A glutamine on a helix of the target, a probable chorismate pyruvate-lyase from Alteromonadales, sits cradled by the starting nanobody's side chains. Beside it, strands present a mix of hydrophobic and charged residues. All structures and outcomes here are computational predictions, and none has been measured.

Target: MAQTAHLNPKLHEWLFDKSSLTARLSEDTTRFQVQVLREGIAKLAPHEQSFFATDTNMHSREVILICDGVPQVYARTLIPEETLAYADHQLAKLGATSLGAVLFQSPEMTRSDIEATYFNPDSALHTLSQQLGQPTQKRLWARRSIFKLATHPLMVAEYFLPAATAYK

Starting nanobody: EVQLVESGGGLVQTGDSLRLSCAASGSDISLSLVAWFRQAPGKQRELVARVFGNGDAGYADFAKVRFTISRDTAKQTVYLQMSSLRPEDTAVYYCAVFQEGEFYWGQGTQVTVSS

Predicted starting complex, target first:
Amino acid sequence: MAQTAHLNPKLHEWLFDKSSLTARLSEDTTRFQVQVLREGIAKLAPHEQSFFATDTNMHSREVILICDGVPQVYARTLIPEETLAYADHQLAKLGATSLGAVLFQSPEMTRSDIEATYFNPDSALHTLSQQLGQPTQKRLWARRSIFKLATHPLMVAEYFLPAATAYK
Amino acid sequence: EVQLVESGGGLVQTGDSLRLSCAASGSDISLSLVAWFRQAPGKQRELVARVFGNGDAGYADFAKVRFTISRDTAKQTVYLQMSSLRPEDTAVYYCAVFQEGEFYWGQGTQVTVSS
């Protein structure tokens, strides 16, 4: 876990907010947009393997959350095939419109402690930020959680881009 | 794993046009954010242009008028059309794609613009 004791209070509050980040961002936004960058079969990094069954197919979804034309968050979700199948069933059963709605409406949902980390200026996140028109030499922060829908795990990672409200 | 191959570079004269191509294989980049970067000797690598899967494009100030990025999804190829080339455009041009939290880069193609 990265050292977080000395973070700006606003940044700390955004990093460790257990509510839906998508819902929070969209609440204060006139035009909220989700730009999909990739959906498909993914392979686990070695450090991710401890949270999932070893022989299941993984799906990933990568998006940029854009608030009034300004990219604020890059998000990556890793979902085992069996978790995705269960979540699809819950979407139909609950009348929900998204995985986020299933997660935050379901009484079966549990969430690990939020783990925060940072990236120094030579990171892929900094290159992405430059590509999105937000170059910076400051540290950038991200958070990760393991969610379980009943016993079915998934991972959500959210990377705060330089223009994110969390840094202001 | 995605692999990128740039082509179309070469030696040209001031005022000429070139079209660079970035062909992708090993993964589908249809939705991906793809960019062209360039690096001149002794300078930092800088963004030239980027394009989202939906066709939304962005440009660095120096490129905004003279360069156009486009995508051919059927061919898994991204293009950079460069016009009115100047000696200061001399650089190695790199194609890059962002997937799975990482950047994948081609080996680059040299563009040299003589006066």

Numbering runs sequentially along each chain, without an antibody scheme. The glutamine is target Q131, surrounded by binder L33, A35, L47, R50 and F103.

## Mutant 1: G101→V

The CDR3 edit G101→V is predicted to boost binding. The glycine's backbone hydrogen bonds to target E62 and Y74 give way to valine packing against target Y74 and Y159. Covering these aromatic rings probably repays the lost bonds. This mutant becomes the current lead.

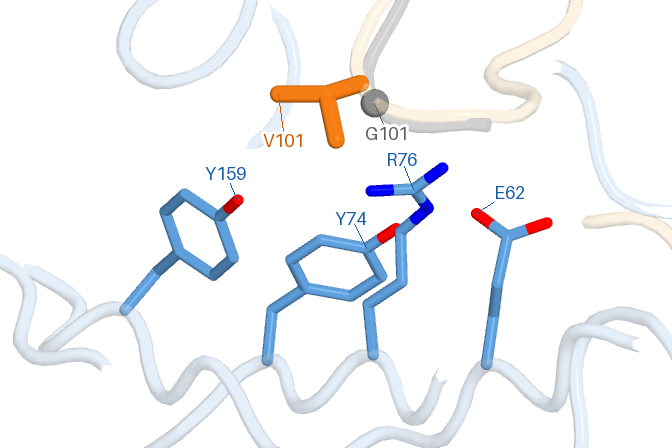
G101→V beside target E62, Y74, R76 and Y159, with the old residue gray, the new orange and the target's residues blue. Only one of the repeated predictions is pictured each time, with dashes for its possible hydrogen bonds; some don't hold up in repeat predictions, and the text doesn't count them.

## Mutant 2: L31→P, F103→L

Together, L31→P in CDR1 and F103→L in CDR3 rank worse. Proline rests against target R38, which leucine only grazed. Position 103 keeps target A124 and T127 but loses L128 and Q131, and binder E100 sheds packing too. Either edit could be responsible, and neither is kept.

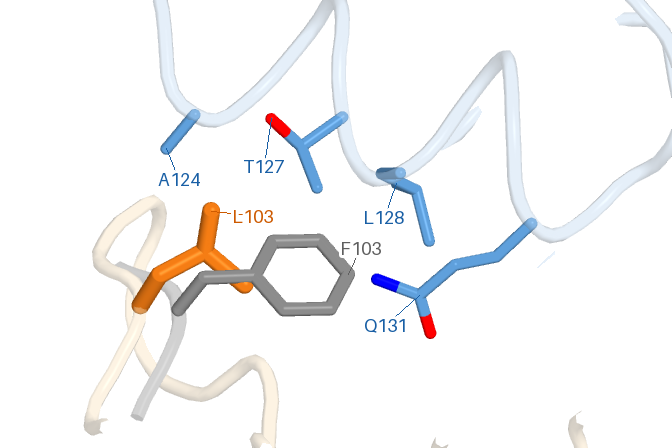
F103→L beside target A124, T127, L128 and Q131.

## Mutant 3: S32→D, E100→T

Pairing S32→D in CDR1 with E100→T in CDR3 is predicted to be advantageous. E100 formed salt bridges with target R38 and R76 but lay near the negative E62. Threonine instead packs against target K43 and A45, while D32 takes over the bridge to R38. Relocating the charge may preserve attraction while easing repulsion. Both edits join the current lead.

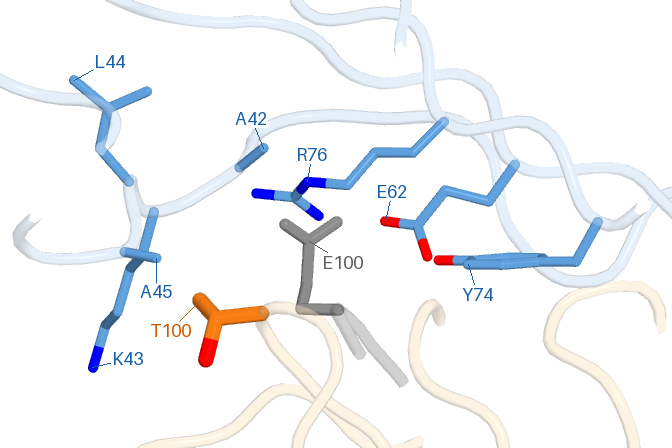
E100→T among target K43, A45, E62 and R76.

## Mutant 4: D56→S, V101→L

D56→S in CDR2, combined with V101→L, is expected to hurt. Serine drops the hydrogen bond to target Q35. Leucine still meets target Y74 and Y159 but misses R76, which valine touches in the current lead. Both losses may matter, and the pair is discarded.

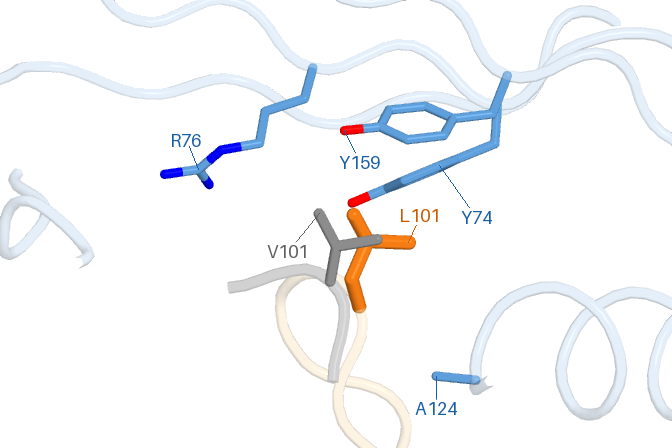
V101→L beside target Y74, R76, A124 and Y159.

## Mutant 5: D32→S, F98→K

With D32→S and the CDR3 edit F98→K, the nanobody ranks far worse and cannot be placed reliably. The edits remove the aspartate paired with target R38 and the ring lying against target Y74 and L128. Earlier leads managed with S32, so a charge in that hydrophobic patch is the likelier problem.

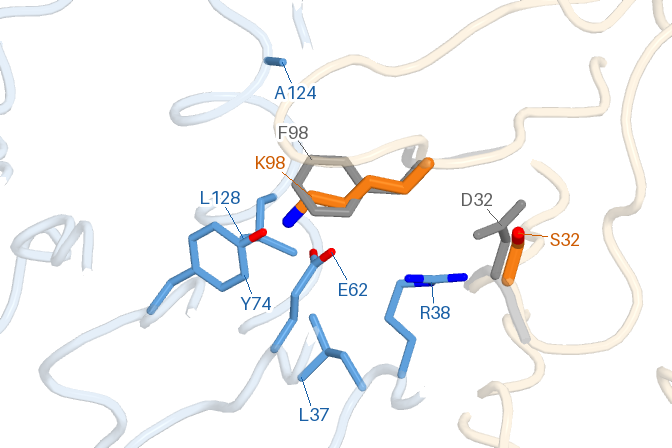
F98→K and D32→S laid onto the earlier design's pose, near target R38, Y74 and L128.

## Mutant 6: D32→N, V101→W

D32→N plus V101→W is predicted to be severely damaging. No dependable binding geometry emerges. Neutral asparagine cannot form the salt bridge to target R38, and tryptophan may be too bulky for valine's place among target Y74, R76 and Y159.

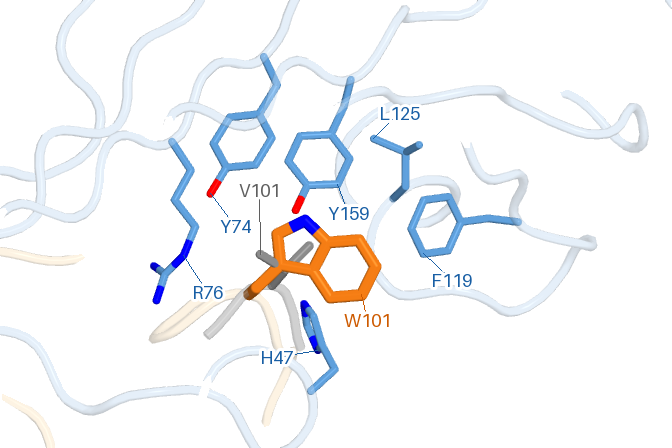
V101→W among target Y74, R76, F119 and Y159.

## Mutant 7: D32→N, F52→G, V101→A

The combination of D32→N, F52→G and V101→A badly underperforms in silico, and its placement is uncertain. Besides neutralizing the partner of target R38, it removes the CDR2 ring covering target Q35 and L37 and shortens the side chain facing the tyrosines. These effects cannot be separated.

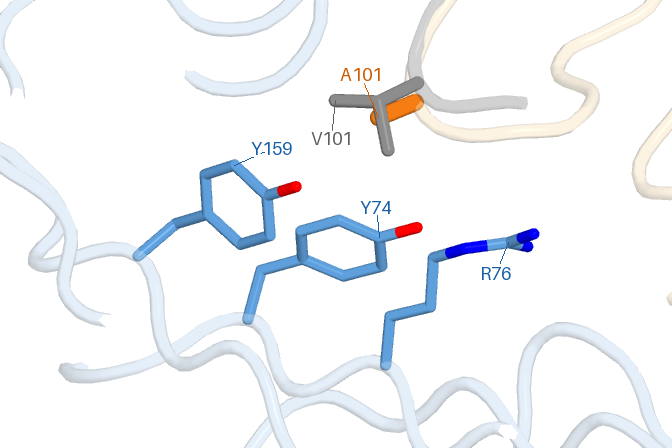
V101→A beside target Y74, R76 and Y159.

## Mutant 8: V101→L

On its own, V101→L is predicted to diminish binding sharply. Leucine again keeps target Y74 and Y159 and loses R76. Elsewhere, binder G26 and L31 release target K43 and G40, although binder F52 gains target L132. The longer side chain may nudge this lead into a poorer fit, so valine stays.

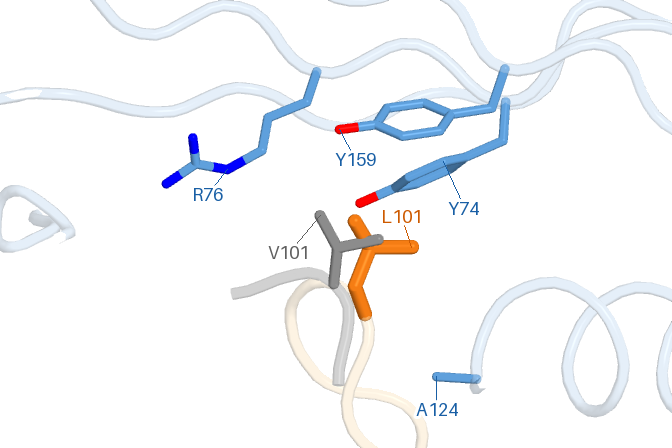
V101→L with target Y74, R76, A124 and Y159.

## Mutant 9: L33→F, F98→L

Making L33→F in CDR1 alongside F98→L is expected to hurt greatly. In the current lead, L33 touches target L37, and F98 touches target Y74 and L128. The mutant has no trustworthy pose to compare. Both positions remain hydrophobic, which suggests that shape matters at one or both.

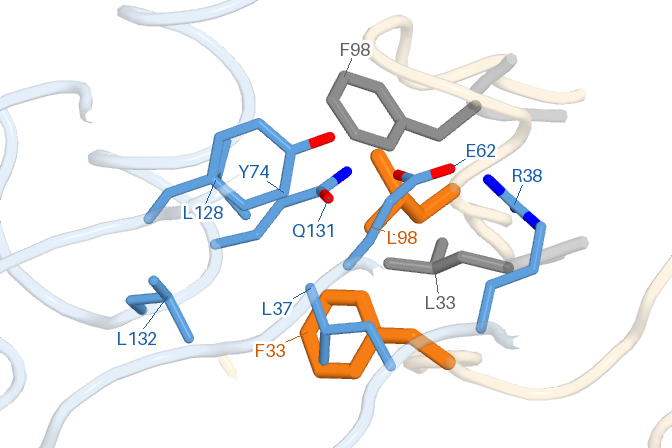
L33→F and F98→L near target L37, Y74, L128 and Q131.

## Mutant 10: G26→D

The CDR1 edit G26→D ranks far worse, leaving the complex poorly defined. Glycine's backbone was hydrogen bonded to target K43. An aspartate near a lysine looks attractive, but the loop may need a backbone conformation that glycine adopts more easily.

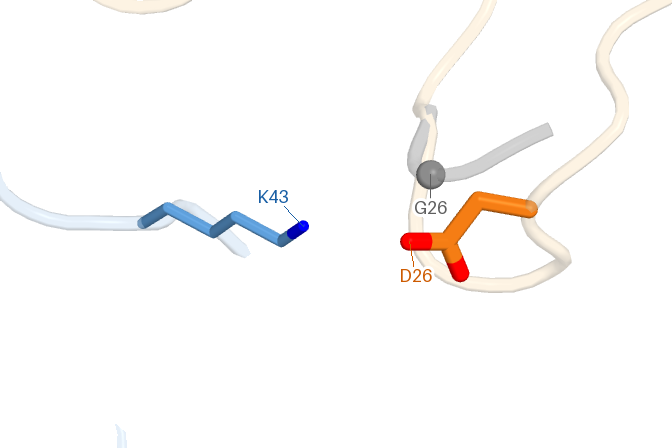
G26→D laid onto the earlier design's pose, beside target K43.

## Mutant 11: R50→Q, D56→L, F103→G

R50→Q and D56→L in CDR2, together with F103→G, are predicted to be highly damaging. R50 lay against target Q131, D56 bonded to target Q35, and F103 covered target A124, T127 and L128. Disturbing helix and strand contacts at once may explain why no convincing pose remains.

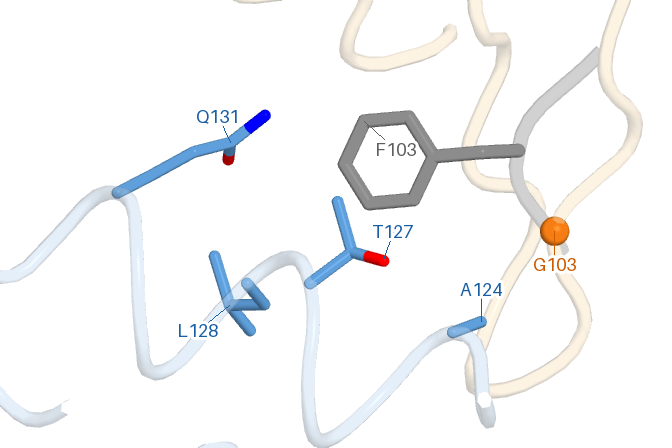
F103→G beside target A124, T127, L128 and Q131.

## Mutant 12: D56→S

D56→S alone underperforms heavily in silico, with no reliable placement. The aspartate's hydrogen bond to target Q35 seems important to this lead. Yet D56→S and V101→L each fare worse alone than together, a warning that effects need not add up.

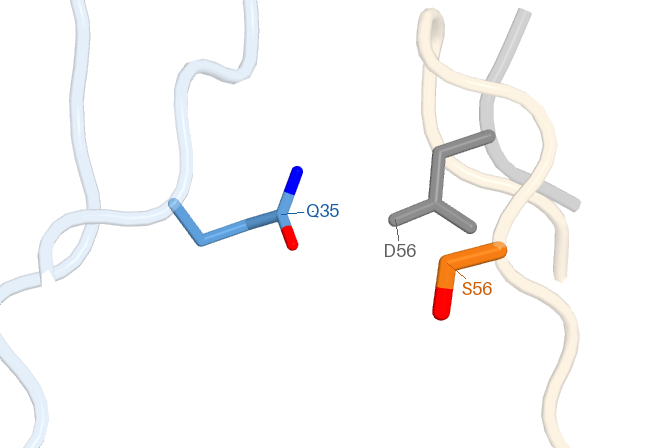
D56→S beside target Q35.

## Mutant 13: R50→H, V101→L, F103→A

The mutant carrying R50→H, V101→L and F103→A outperforms the current lead in silico. Histidine replaces arginine's packing against target Q131 with a hydrogen bond to its backbone. L101 keeps target Y74 and Y159 without R76, and A103 keeps target A124 and T127 without L128.

The pose also shifts. Binder G26 releases target K43, while binder S30 bonds to target R38 and the backbone of binder L33 bonds to target Q131. This new seating may accommodate the previously unfavorable leucine, though no single edit can be credited. All three are carried forward.

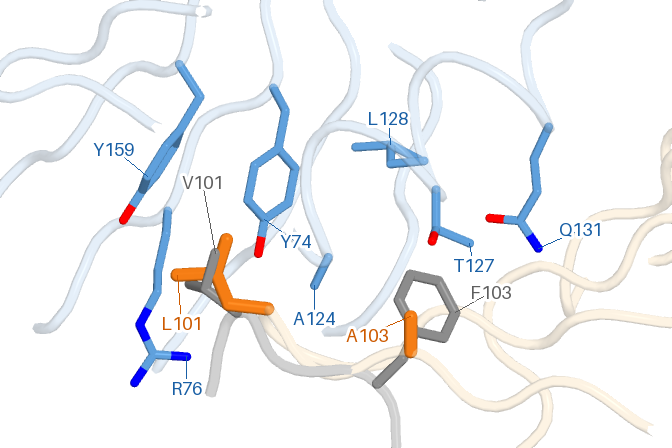
V101→L and F103→A near target Y74, Y159, A124 and T127.

## Mutant 14: L33→I

L33→I is predicted to diminish binding greatly, and the mutant finds no clear pose. Leucine packed against target Q131 and L132 while its backbone bonded to Q131. Isoleucine branches closer to the backbone and may crowd that arrangement.

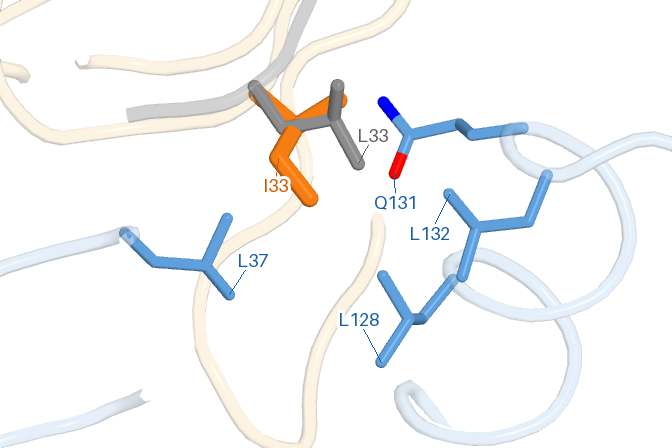
L33→I laid onto the earlier design's pose, near target L37, L128, Q131 and L132.

## Mutant 15: S30→D, D56→Y, T100→I

Together, S30→D, D56→Y and T100→I rank far worse. CDR1 position 30 loses its hydrogen bond to target R38, and isoleucine lacks the hydroxyl that could maintain threonine's bond to target E62. Position 56 only brushes target Q35 in this lead, and tyrosine finds no lasting contact. The lost hydrogen bonds are a plausible cause.

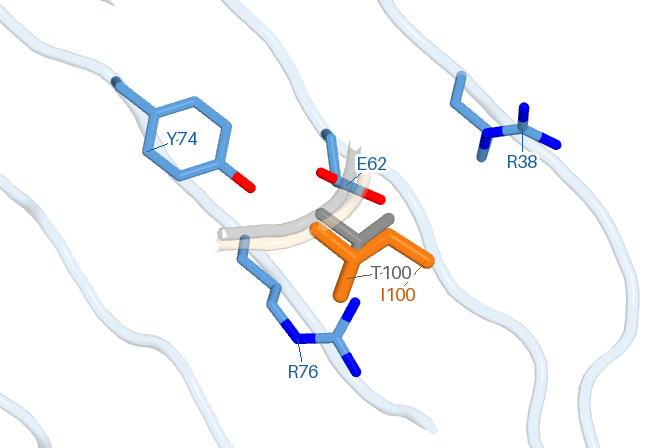
T100→I beside target R38, E62, Y74 and R76.

## What the predictions favor

Mutant 13 is the best design overall. It carries S32→D, R50→H, E100→T, G101→L and F103→A, ranks far better than the start and has a confidently predicted interface.

Final nanobody: EVQLVESGGGLVQTGDSLRLSCAASGSDISLDLVAWFRQAPGKQRELVAHVFGNGDAGYADFAKVRFTISRDTAKQTVYLQMSSLRPEDTAVYYCAVFQTLEAYWGQGTQVTVSS

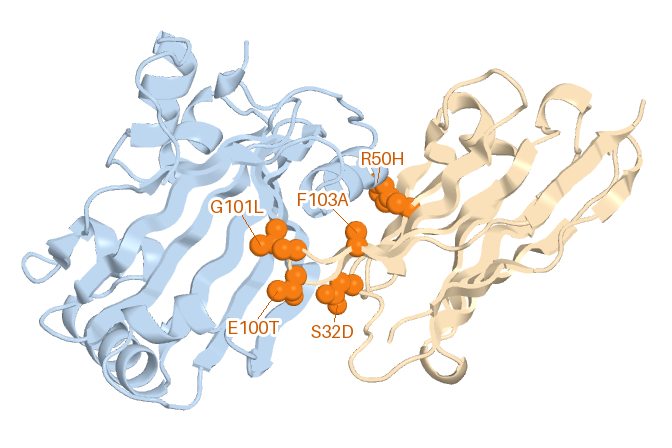
The final complex, with the target pale blue, the binder pale orange and side chains that differ from the start as orange spheres.

The predictions favor a hydrophobic center of well-matched shape. Binder F98 covers target L37, Y74, A124 and L128, binder F52 lies on target Q35, L37 and L132, and a medium aliphatic side chain at 101 meets target Y74 and Y159. Whether valine or leucine suits that position depends on the accompanying edits.

Around this center, they favor polar partners. Binder L33, through its backbone, and H50 hold target Q131, binder S30 and D32 engage target R38, and a neutral T100 bonds to target E62. Alanine suffices at binder position 103 in this setting.

They argue against isoleucine at 33 and, less certainly because the edits came in groups, against replacing F98, neutralizing D32 or putting tryptophan at 101. Contacts such as those of binder G26 and D56 can matter in one pose and fade in another, so each edit is best judged in the design that will carry it.